# Designing a minibinder against a Nocardioides polyketide cyclase/dehydrase protein

A surface that mixes small nonpolar side chains with charged ones poses a chemical problem. Covering valine, leucine or alanine releases ordered water, but covering arginine or aspartate removes water that those groups need, unless the binder supplies polar partners. Such a mixture, spread over helices, strands and loops, made up the site studied here, on a Nocardioides protein of the polyketide cyclase/dehydrase and lipid transport family.

Target sequence: MSIFRRRSATVGSGERVLASAPVMGSDDVVAATREALYVAGRRLPWEQVHDAGWDSESSLLTVTENDRTVHRIAVDAPARLLQLVRERVTASVVVQRAVPLPFGTARVVARRAGGGAREITWVVEYDDLADPDDPAVAALVQATLERAQDDVGEP

The starting minibinder, 87 residues long: GKIVADIFPSNFPENNPNEEYYVLFVYDEDKPGYPYIKANATIDKEKKELIVEPFEVEDEDNEEAFETMYEAGEEFAKEKGLKLIIE

Here is the predicted structure of the unmutated complex.
């Protein structure tokens, strides 16, 4: 029988770990609370997680932040953690709107951490064909973003 | 306002060639930031099923929202040749 000494994640005041998984080859864990994902020594509020993915062949959890920073973490036996991550990343989205581009796709997405949180984080997602530096694309994105923000009627 | 549904790709795709991952929101088109229902919608290609699982429901008694969810799920499933399963 092997005895593993595993670090518990230190989470923010008032948060509780709902699921965790050990990082392979390390004493670290990836942990999820209702408010945030704790990964790579960072606290990522769910509205700051752009997307996540799981590759069972390599046992890699990939987490992408809104600024496109990517974390690739090998995790052990993560089933409960993955279910929670999927639920919380999805739950953070409150509005999405397609940007009407002639080629490629883009969408504006509003995210909120959930529960009683009122602050909305806005991001724009682009496919490989849309050029965010093209002034025509930027103008369409900006118009769509402004309409979406108006429609939400921020509290 | 009219209750409508959107279905869009999930931000958490798994690397599973048998499955495709979507999200289904039901909301009043006049209040899009306050969905009545958020659901996961997963395609199982081998079983030819669309599995819709609500995970956030504002009001369990909102029959119109659930009808809209069902109708949107059926339409999406039909377009893809799938059987709708609601969990």
């Amino acid at each position: 029988m092997s005895i593993f000494r595993r670090r518990s994640a230190t989470v923010g005041s008032g948060e509780r770990v709902l699921a965790s998984a050990p990082v392979m080859g390390s004493d670290d864990v990836v942990a999820a609370t209702r408010e945030a994902l704790y990964v790579a020594g960072r606290r990522l509020p769910w509205e700051q997680v752009h997307d996540a993915g799981w590759d069972s062949e390599s046992s890699l959890l990939t987490v992408t932040e809104n600024d496109r920073t990517v974390h690739r973490i090998a995790v052990d036996a993560p089933a409960r953690l993955l279910q929670l991550v999927r639920e919380r990343v999805t739950a953070s989205v409150v509005v999405q709107r397609a940007v009407p581009l002639p080629f490629g796709t883009a969408r504006v997405v509003a995210r909120r951490a959930g529960g009683g949180a009122r602050e909305i984080t806005w991001v724009v997602e682009y496919d490989d064909l849309a050029d965010p530096d093209d002034p025509a694309v930027a103008a369409l994105v900006q118009a769509t973003l402004e309409r979406a923000q108006d429609d939400v009627g921020e509290p | 306002g009219k209750i409508v549904a959107d279905i869009f790709p999930s931000n958490f795709p798994e690397n599973n060639p048998n499955e495709e991952y979507y999200v289904l929101f039901v909301y009043d088109e006049d209040k899009p930031g306050y969905p009545y229902i958020k659901a996961n919608a997963t395609i199982d290609k081998e079983k030819k099923e669309l599995i819709v699982e609500p995970f956030e429901v504002e009001d369990e008694d909102n029959e119109e929202a659930f009808e809209t969810m069902y109708e949107a799920g059926e339409e999406f499933a039909k377009e893809k040749g799938l059987k709708l399963i609601i969990e």

All structures were modelled, and every judgment of binding came from a computed assessment of the interface, with nothing measured. Each design made one change to the parent, meaning the best binder up to that point. The starting binder had no reliably predicted position on the target.

## Glycine in place of Asn15

Asn15 lay in a binder loop and, without a dependable model of the complex, had no assignable contacts. With glycine there, predicted affinity stayed about level, and the parent was kept. The binder's placement remained uncertain, so this revealed little about the position.

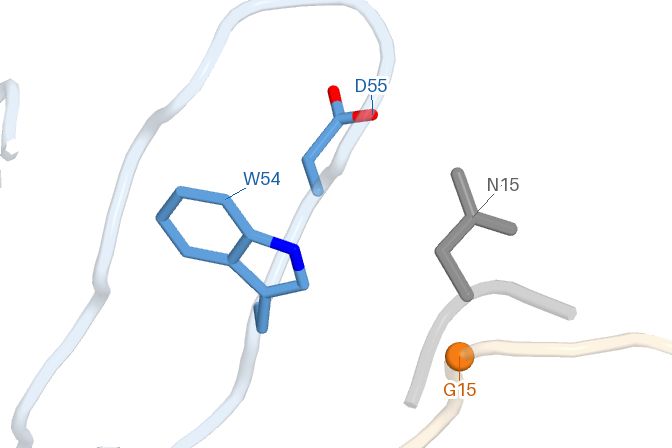
Close-up of glycine in place of binder Asn15 near target Trp54 and Asp55, with the old side chain gray, the new residue orange and the target's residues blue. In every panel, a dashed line is a polar contact in that particular model; a bond that most other predictions lack is treated as absent in the text.

## Glutamine in place of Tyr34

Tyr34, another binder loop residue, likewise had no known partner. Glutamine left predicted affinity essentially unchanged and was not kept. Trading the ring for a flexible amide still gave no convincing arrangement of the two proteins.

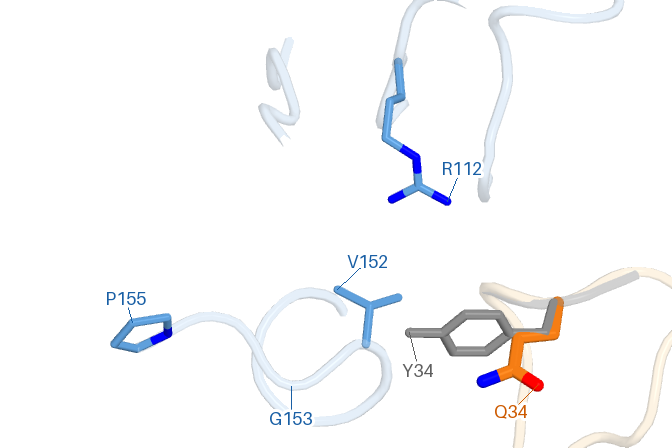
Glutamine in place of binder Tyr34, shown with target Arg112, Val152, Gly153 and Pro155.

## Phenylalanine in place of Asn11

Binder Asn11 was a small polar loop residue whose contacts were also undefined. Predicted affinity rose sharply with phenylalanine, and this design became the parent.

The binder now had a well-defined position. Phe11 packed against target Val93, Val109 and Arg107, while its backbone hydrogen-bonded to the backbone of target Ala52. Valines and the hydrocarbon stem of an arginine suit a broad nonpolar ring, which probably supplied an anchor that asparagine could not.

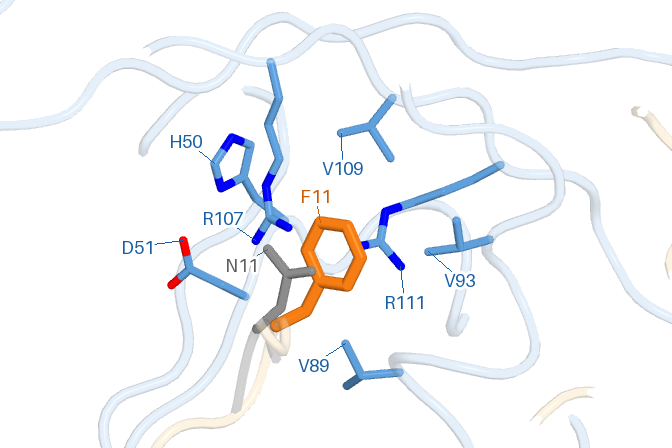
Phenylalanine in place of binder Asn11, among target residues including Val89, Val93, Arg107 and Val109.

## Methionine in place of Phe11

This change replaced the ring lying against target Val93, Arg107 and Val109 with a flexible nonpolar chain. The result was a large fall in predicted affinity, so Phe11 stayed.

Methionine touched target Val93 and Glu125 but lost Arg107, Val109 and the backbone bond to Ala52. Binder Phe12, Glu14 and Asn40 each lost a contact too. Nonpolar character alone seemed insufficient, and the ring's rigid shape may have held the surrounding segment in position.

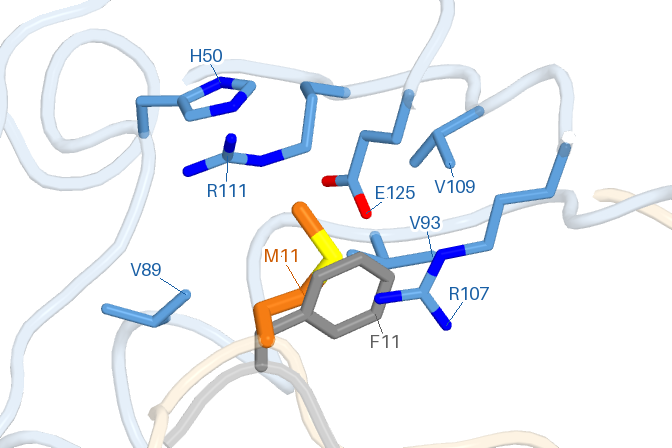
Methionine in place of binder Phe11, with target Val93, Arg107, Val109 and Glu125 among the residues drawn.

## Tyrosine in place of Phe55

Phe55, on the binder's fifth strand, rested against Glu87, Thr90 and Ala91 of a target helix. Adding a hydroxyl to its ring made predicted affinity fall steeply, and the change was dropped.

Tyrosine retained only Thr90. Binder Phe11 picked up target His50 and Asp51, but other contacts vanished, including the bond from binder Ser10 to target Arg107. A hydroxyl needs both room and a polar partner, and accommodating it may have shifted the binder.

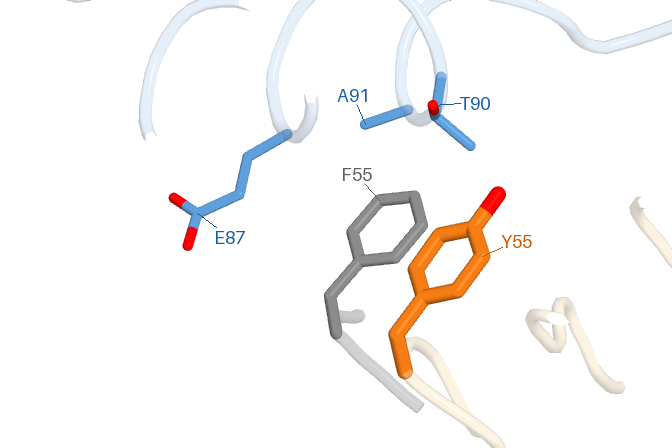
Tyrosine in place of binder Phe55, beside target Glu87, Thr90 and Ala91.

## Tryptophan in place of Phe8

In the binder's first strand, Phe8 packed against target Gln96. Predicted affinity fell far below the parent's with tryptophan, so phenylalanine remained.

The larger ring reached target Ala98 and Arg107 as well as Gln96. Meanwhile, binder Tyr21 lost target Arg86, and binder Phe55 lost target Glu87. Extra local contact apparently came at the expense of the fit along the target helix.

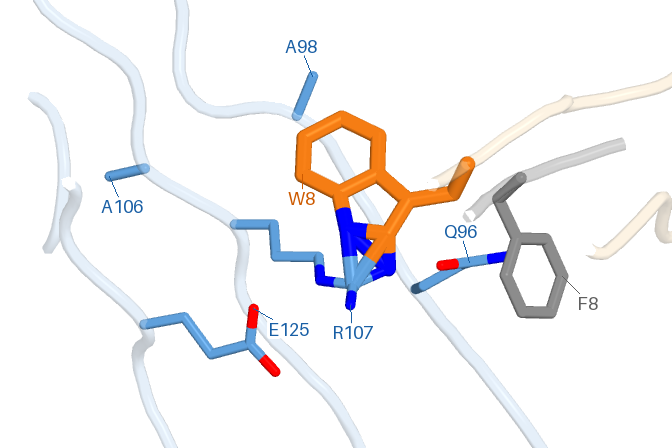
Tryptophan in place of binder Phe8, near target residues including Gln96, Ala98 and Arg107.

## Tryptophan in place of Tyr34

In the current parent, binder Tyr34 lay against target Arg112. Enlarging its ring made no appreciable difference to predicted affinity, and the parent stood.

Tryptophan also packed on Arg112, while binder Phe25 and Phe55 lost target Thr90 and Glu87, respectively. Aromatic rings often pair well with arginine, but a bigger one brought no evident advantage here.

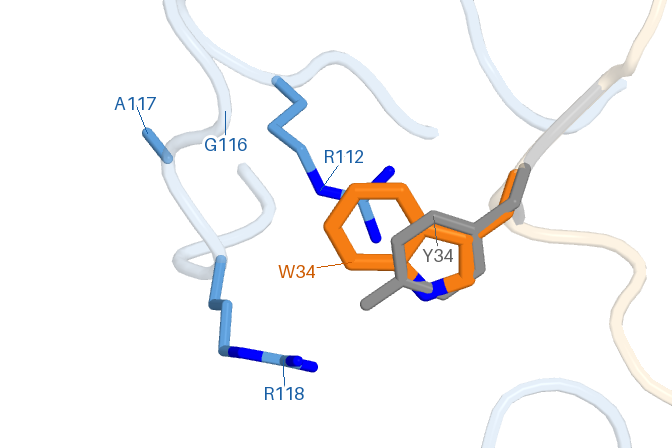
Tryptophan in place of binder Tyr34, with target Arg112, Gly116, Ala117 and Arg118.

## Leucine in place of Phe12

Phe12, in the binder's second strand, touched target Ala52, Gly53, Trp54 and Leu61, along with the helical Leu82, Val85 and Arg86. With leucine, predicted affinity fell, and the change was set aside.

Only Ala52, Val85 and Arg86 remained in contact. Binder Phe11 gained target Gln96, but the backbone bonds from binder Phe11 to target Ala52 and from binder Asn15 to target Trp54 disappeared. Leucine was probably too small to span the space between the target's strand and helix.

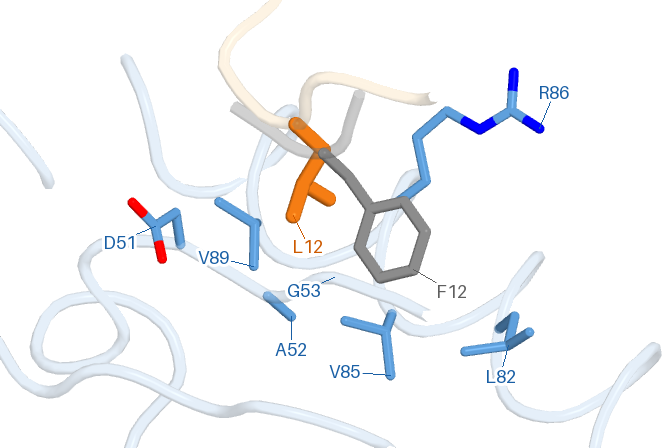
Leucine in place of binder Phe12, surrounded by target residues including Ala52, Leu82, Val85 and Arg86.

## Threonine in place of Glu14

Glu14, further along the same binder strand, packed against target Trp54. Threonine raised predicted affinity, and the new parent carried both Phe11 and Thr14.

Thr14 itself made no persistent contact with the target. The backbone of binder Ala41 gained a hydrogen bond to target Arg86, while binder Phe12 lost target Leu61 and binder Asn15 lost its backbone bond to Trp54. These contacts did not readily explain the gain. One possibility was that threonine, whose branched side chain favors extended backbones, steadied the strand.

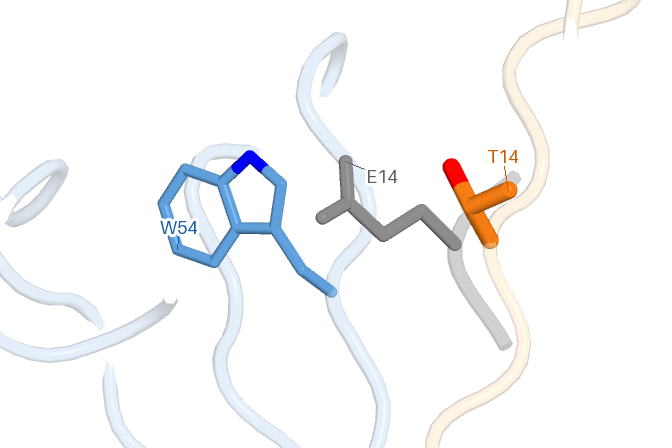
Threonine in place of binder Glu14, next to target Trp54.

## Glutamine in place of Tyr22

Tyr22, in the binder's third strand, only grazed target Arg86. Predicted affinity held roughly steady with glutamine, and the parent was retained. The contact stayed marginal, suggesting that the ring had contributed little to the interface.

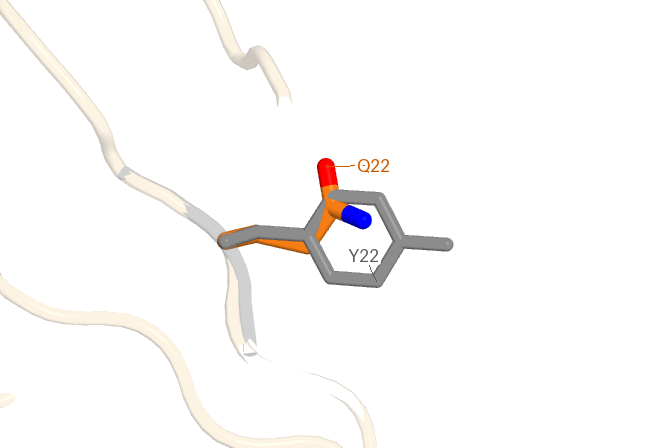
Glutamine in place of binder Tyr22, with no target residue close enough to draw.

## Leucine in place of Phe11

In this parent, binder Phe11 packed on target Val89, Val93, Arg107 and Val109 and kept its backbone bond to Ala52. Leucine brought a fall in predicted affinity and was not carried forward.

It preserved the backbone bond and touched target Val89 and Arg111, but lost Val93, Arg107 and Val109. New interactions elsewhere, including a salt bridge from binder Glu56 to target Arg88, did not compensate. Like methionine, leucine appeared unable to cover the patch as a flat ring did.

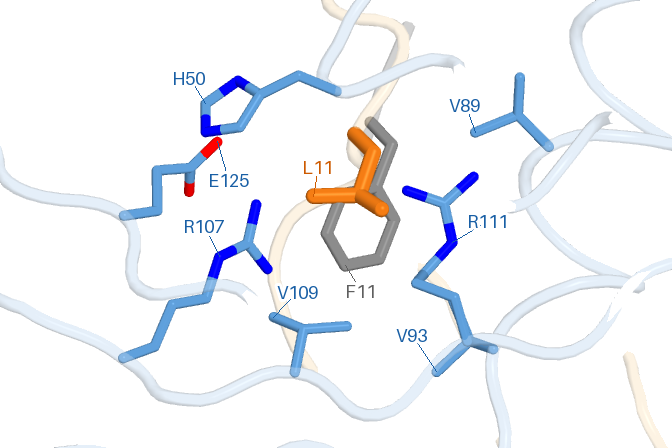
Leucine in place of binder Phe11, shown with target residues including Val89, Val93, Val109 and Arg111.

## Tryptophan in place of Tyr22

Here a larger ring replaced the binder tyrosine that brushed target Arg86. Predicted affinity hardly moved, and the parent was unchanged. Tryptophan made the same glancing contact as tyrosine and glutamine, so this position seemed to lie largely outside the interface.

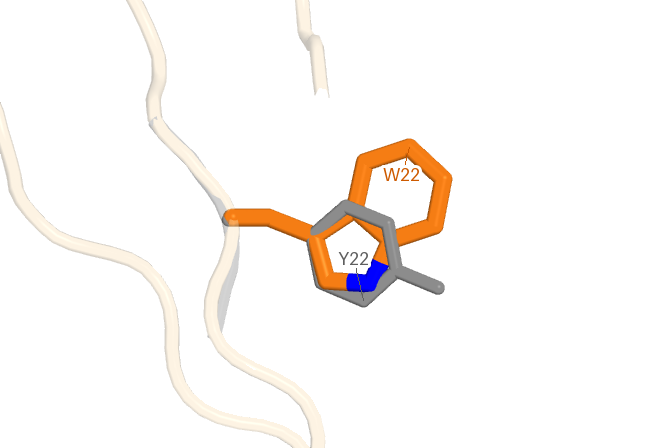
Tryptophan in place of binder Tyr22, without any target residue near enough to appear.

## Glutamate in place of Asp30

Asp30 sat in a binder loop with no lasting target contact. Lengthening it by one methylene left predicted affinity about the same, so aspartate stayed. Glutamate carried the same charge and found no regular partner either.

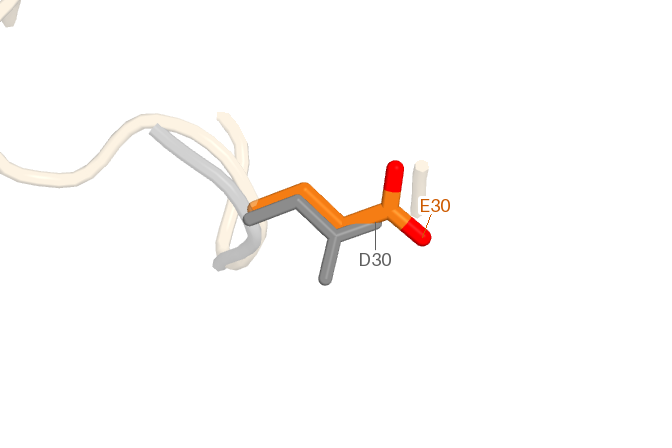
Glutamate in place of binder Asp30, with no target residue within drawing distance.

## Glutamine in place of Tyr34, in the current parent

This change was now made in a defined complex, where binder Tyr34 leaned on target Arg112. Predicted affinity neither rose nor fell noticeably, and tyrosine was kept.

Glutamine had no stable target contact. The backbone bond from binder Gly33 to Arg112 was lost, as was the packing of binder Phe25 on target Val94. These contacts seemed dispensable, since a visible interaction need not contribute much.

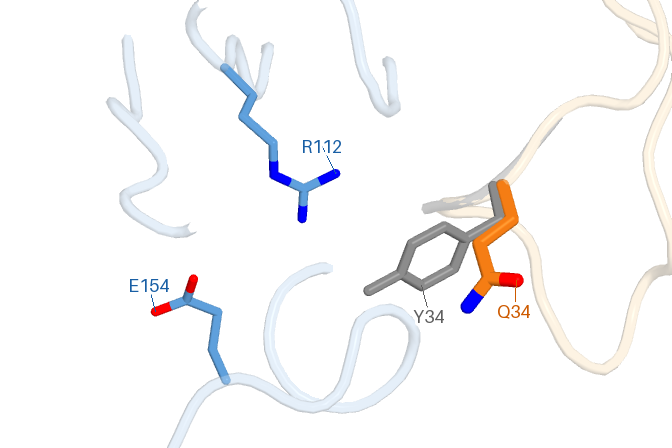
Glutamine in place of binder Tyr34, near target Arg112 and Glu154.

## Aspartate in place of Asn62

Binder Asn62 occupied a loop that did not consistently touch the target. Aspartate gave much the same predicted affinity and was not adopted. It also lacked a steady partner, and its added charge probably stayed in water.

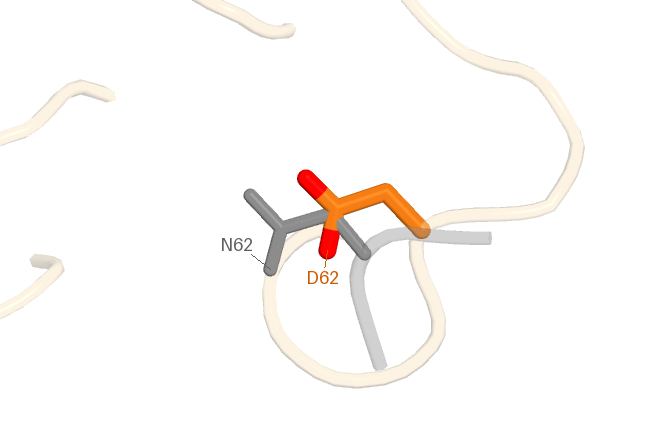
Aspartate in place of binder Asn62, where no target residue lies close enough to be shown.

## Phenylalanine in place of Tyr21

Tyr21, on the binder's third strand, packed against target Arg86. Removing its hydroxyl left predicted affinity near that of the parent, which was retained. Phenylalanine made the same contact, suggesting that the ring sufficed for it.

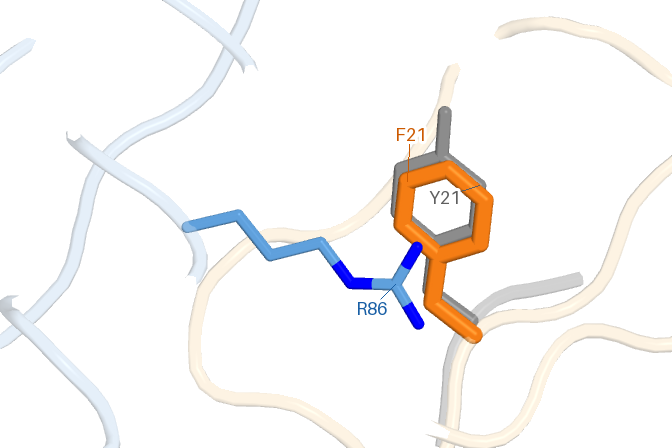
Phenylalanine in place of binder Tyr21, alongside target Arg86.

## Threonine in place of Phe8

A small polar side chain replaced the binder ring that lay on target Gln96. Predicted affinity fell heavily, and Phe8 stayed.

Threonine still touched Gln96 and hydrogen-bonded to both it and target Arg107, while binder Pro32 gained target Val152. Contacts alone did not explain the loss, although exposed hydrogen bonds often gain little over bonds to water. Together with the tryptophan result, this suggested a need for a ring of about phenylalanine's size.

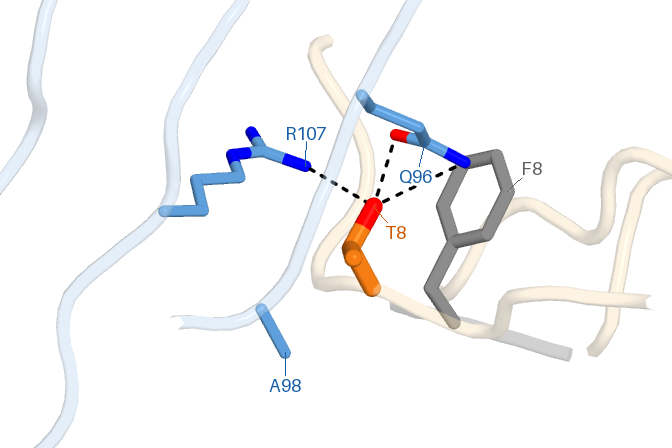
Threonine in place of binder Phe8, with target Gln96, Ala98 and Arg107.

## Serine in place of Pro13

Pro13, in the binder's second strand, made only faint contact with target Ala52, Gly53 and Trp54. Predicted affinity rose with serine, and the change was kept.

Ser13 formed backbone-to-backbone hydrogen bonds with target Ala52 and Trp54. Binder Asn15 regained its backbone bond to Trp54 and added a bond to the backbone of target Ser56. Binder Phe11 gained target Asp51, though Phe12 lost target Gly53 and Val85. Proline lacks a backbone NH, so replacing it probably let the two strands pair more completely, as in a β-sheet.

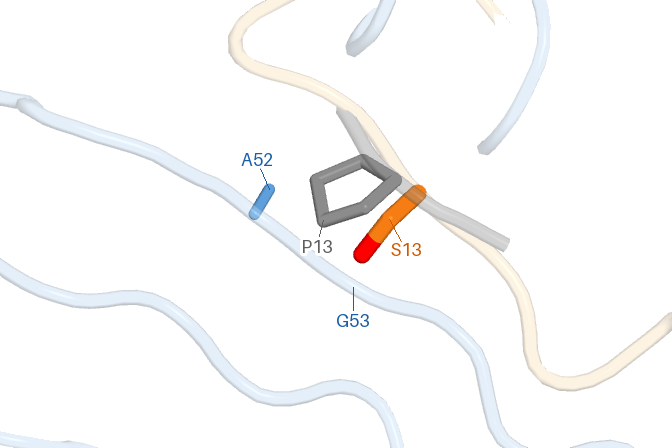
Serine in place of binder Pro13, beside target Ala52 and Gly53.

## The best design

The best design carried phenylalanine in place of Asn11, serine in place of Pro13 and threonine in place of Glu14. Its predicted affinity was far above that of the starting binder, and its interface was modelled with confidence.

Its sequence: GKIVADIFPSFFSTNNPNEEYYVLFVYDEDKPGYPYIKANATIDKEKKELIVEPFEVEDEDNEEAFETMYEAGEEFAKEKGLKLIIE

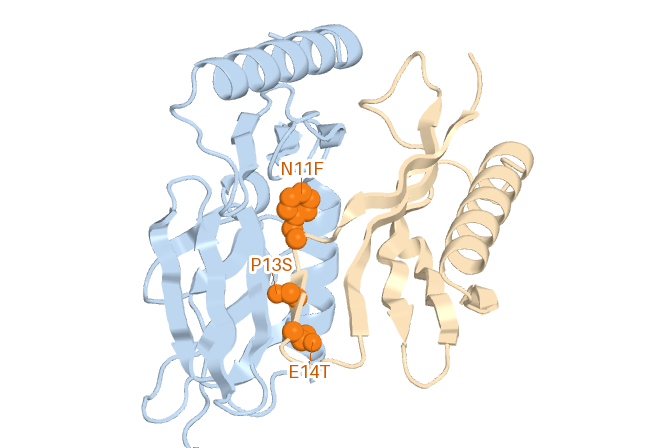
The whole final complex, with the target pale blue, the binder pale orange and the side chains that differ from the start as orange spheres.

## What this target wanted from a binder

The predictions favored phenylalanine at four binder positions. Phe11 covered target Val89, Val93, Val109, Arg107 and Asp51, and Phe12 lay against target Ala52, Leu82 and Arg86. Phe8 rested on target Gln96, and Phe55 on target Glu87, Thr90 and Ala91. The changes to avoid were methionine or leucine at 11, leucine at 12, tryptophan or threonine at 8 and tyrosine at 55, even when they added contacts.

The predictions also favored a binder backbone free to pair with target Ala52 and Trp54 through positions 11, 13 and 15, with serine preferred to proline at 13 and threonine to glutamate at 14. Binder Phe25 and the strand spanning Lys38 to Thr42 added contacts around target Arg86 to Val94, though their importance was not tested directly. The changes tried at binder positions 21, 22, 30, 34 and 62 mattered little. Overall, the models favored closely fitted rings beside a well-paired strand.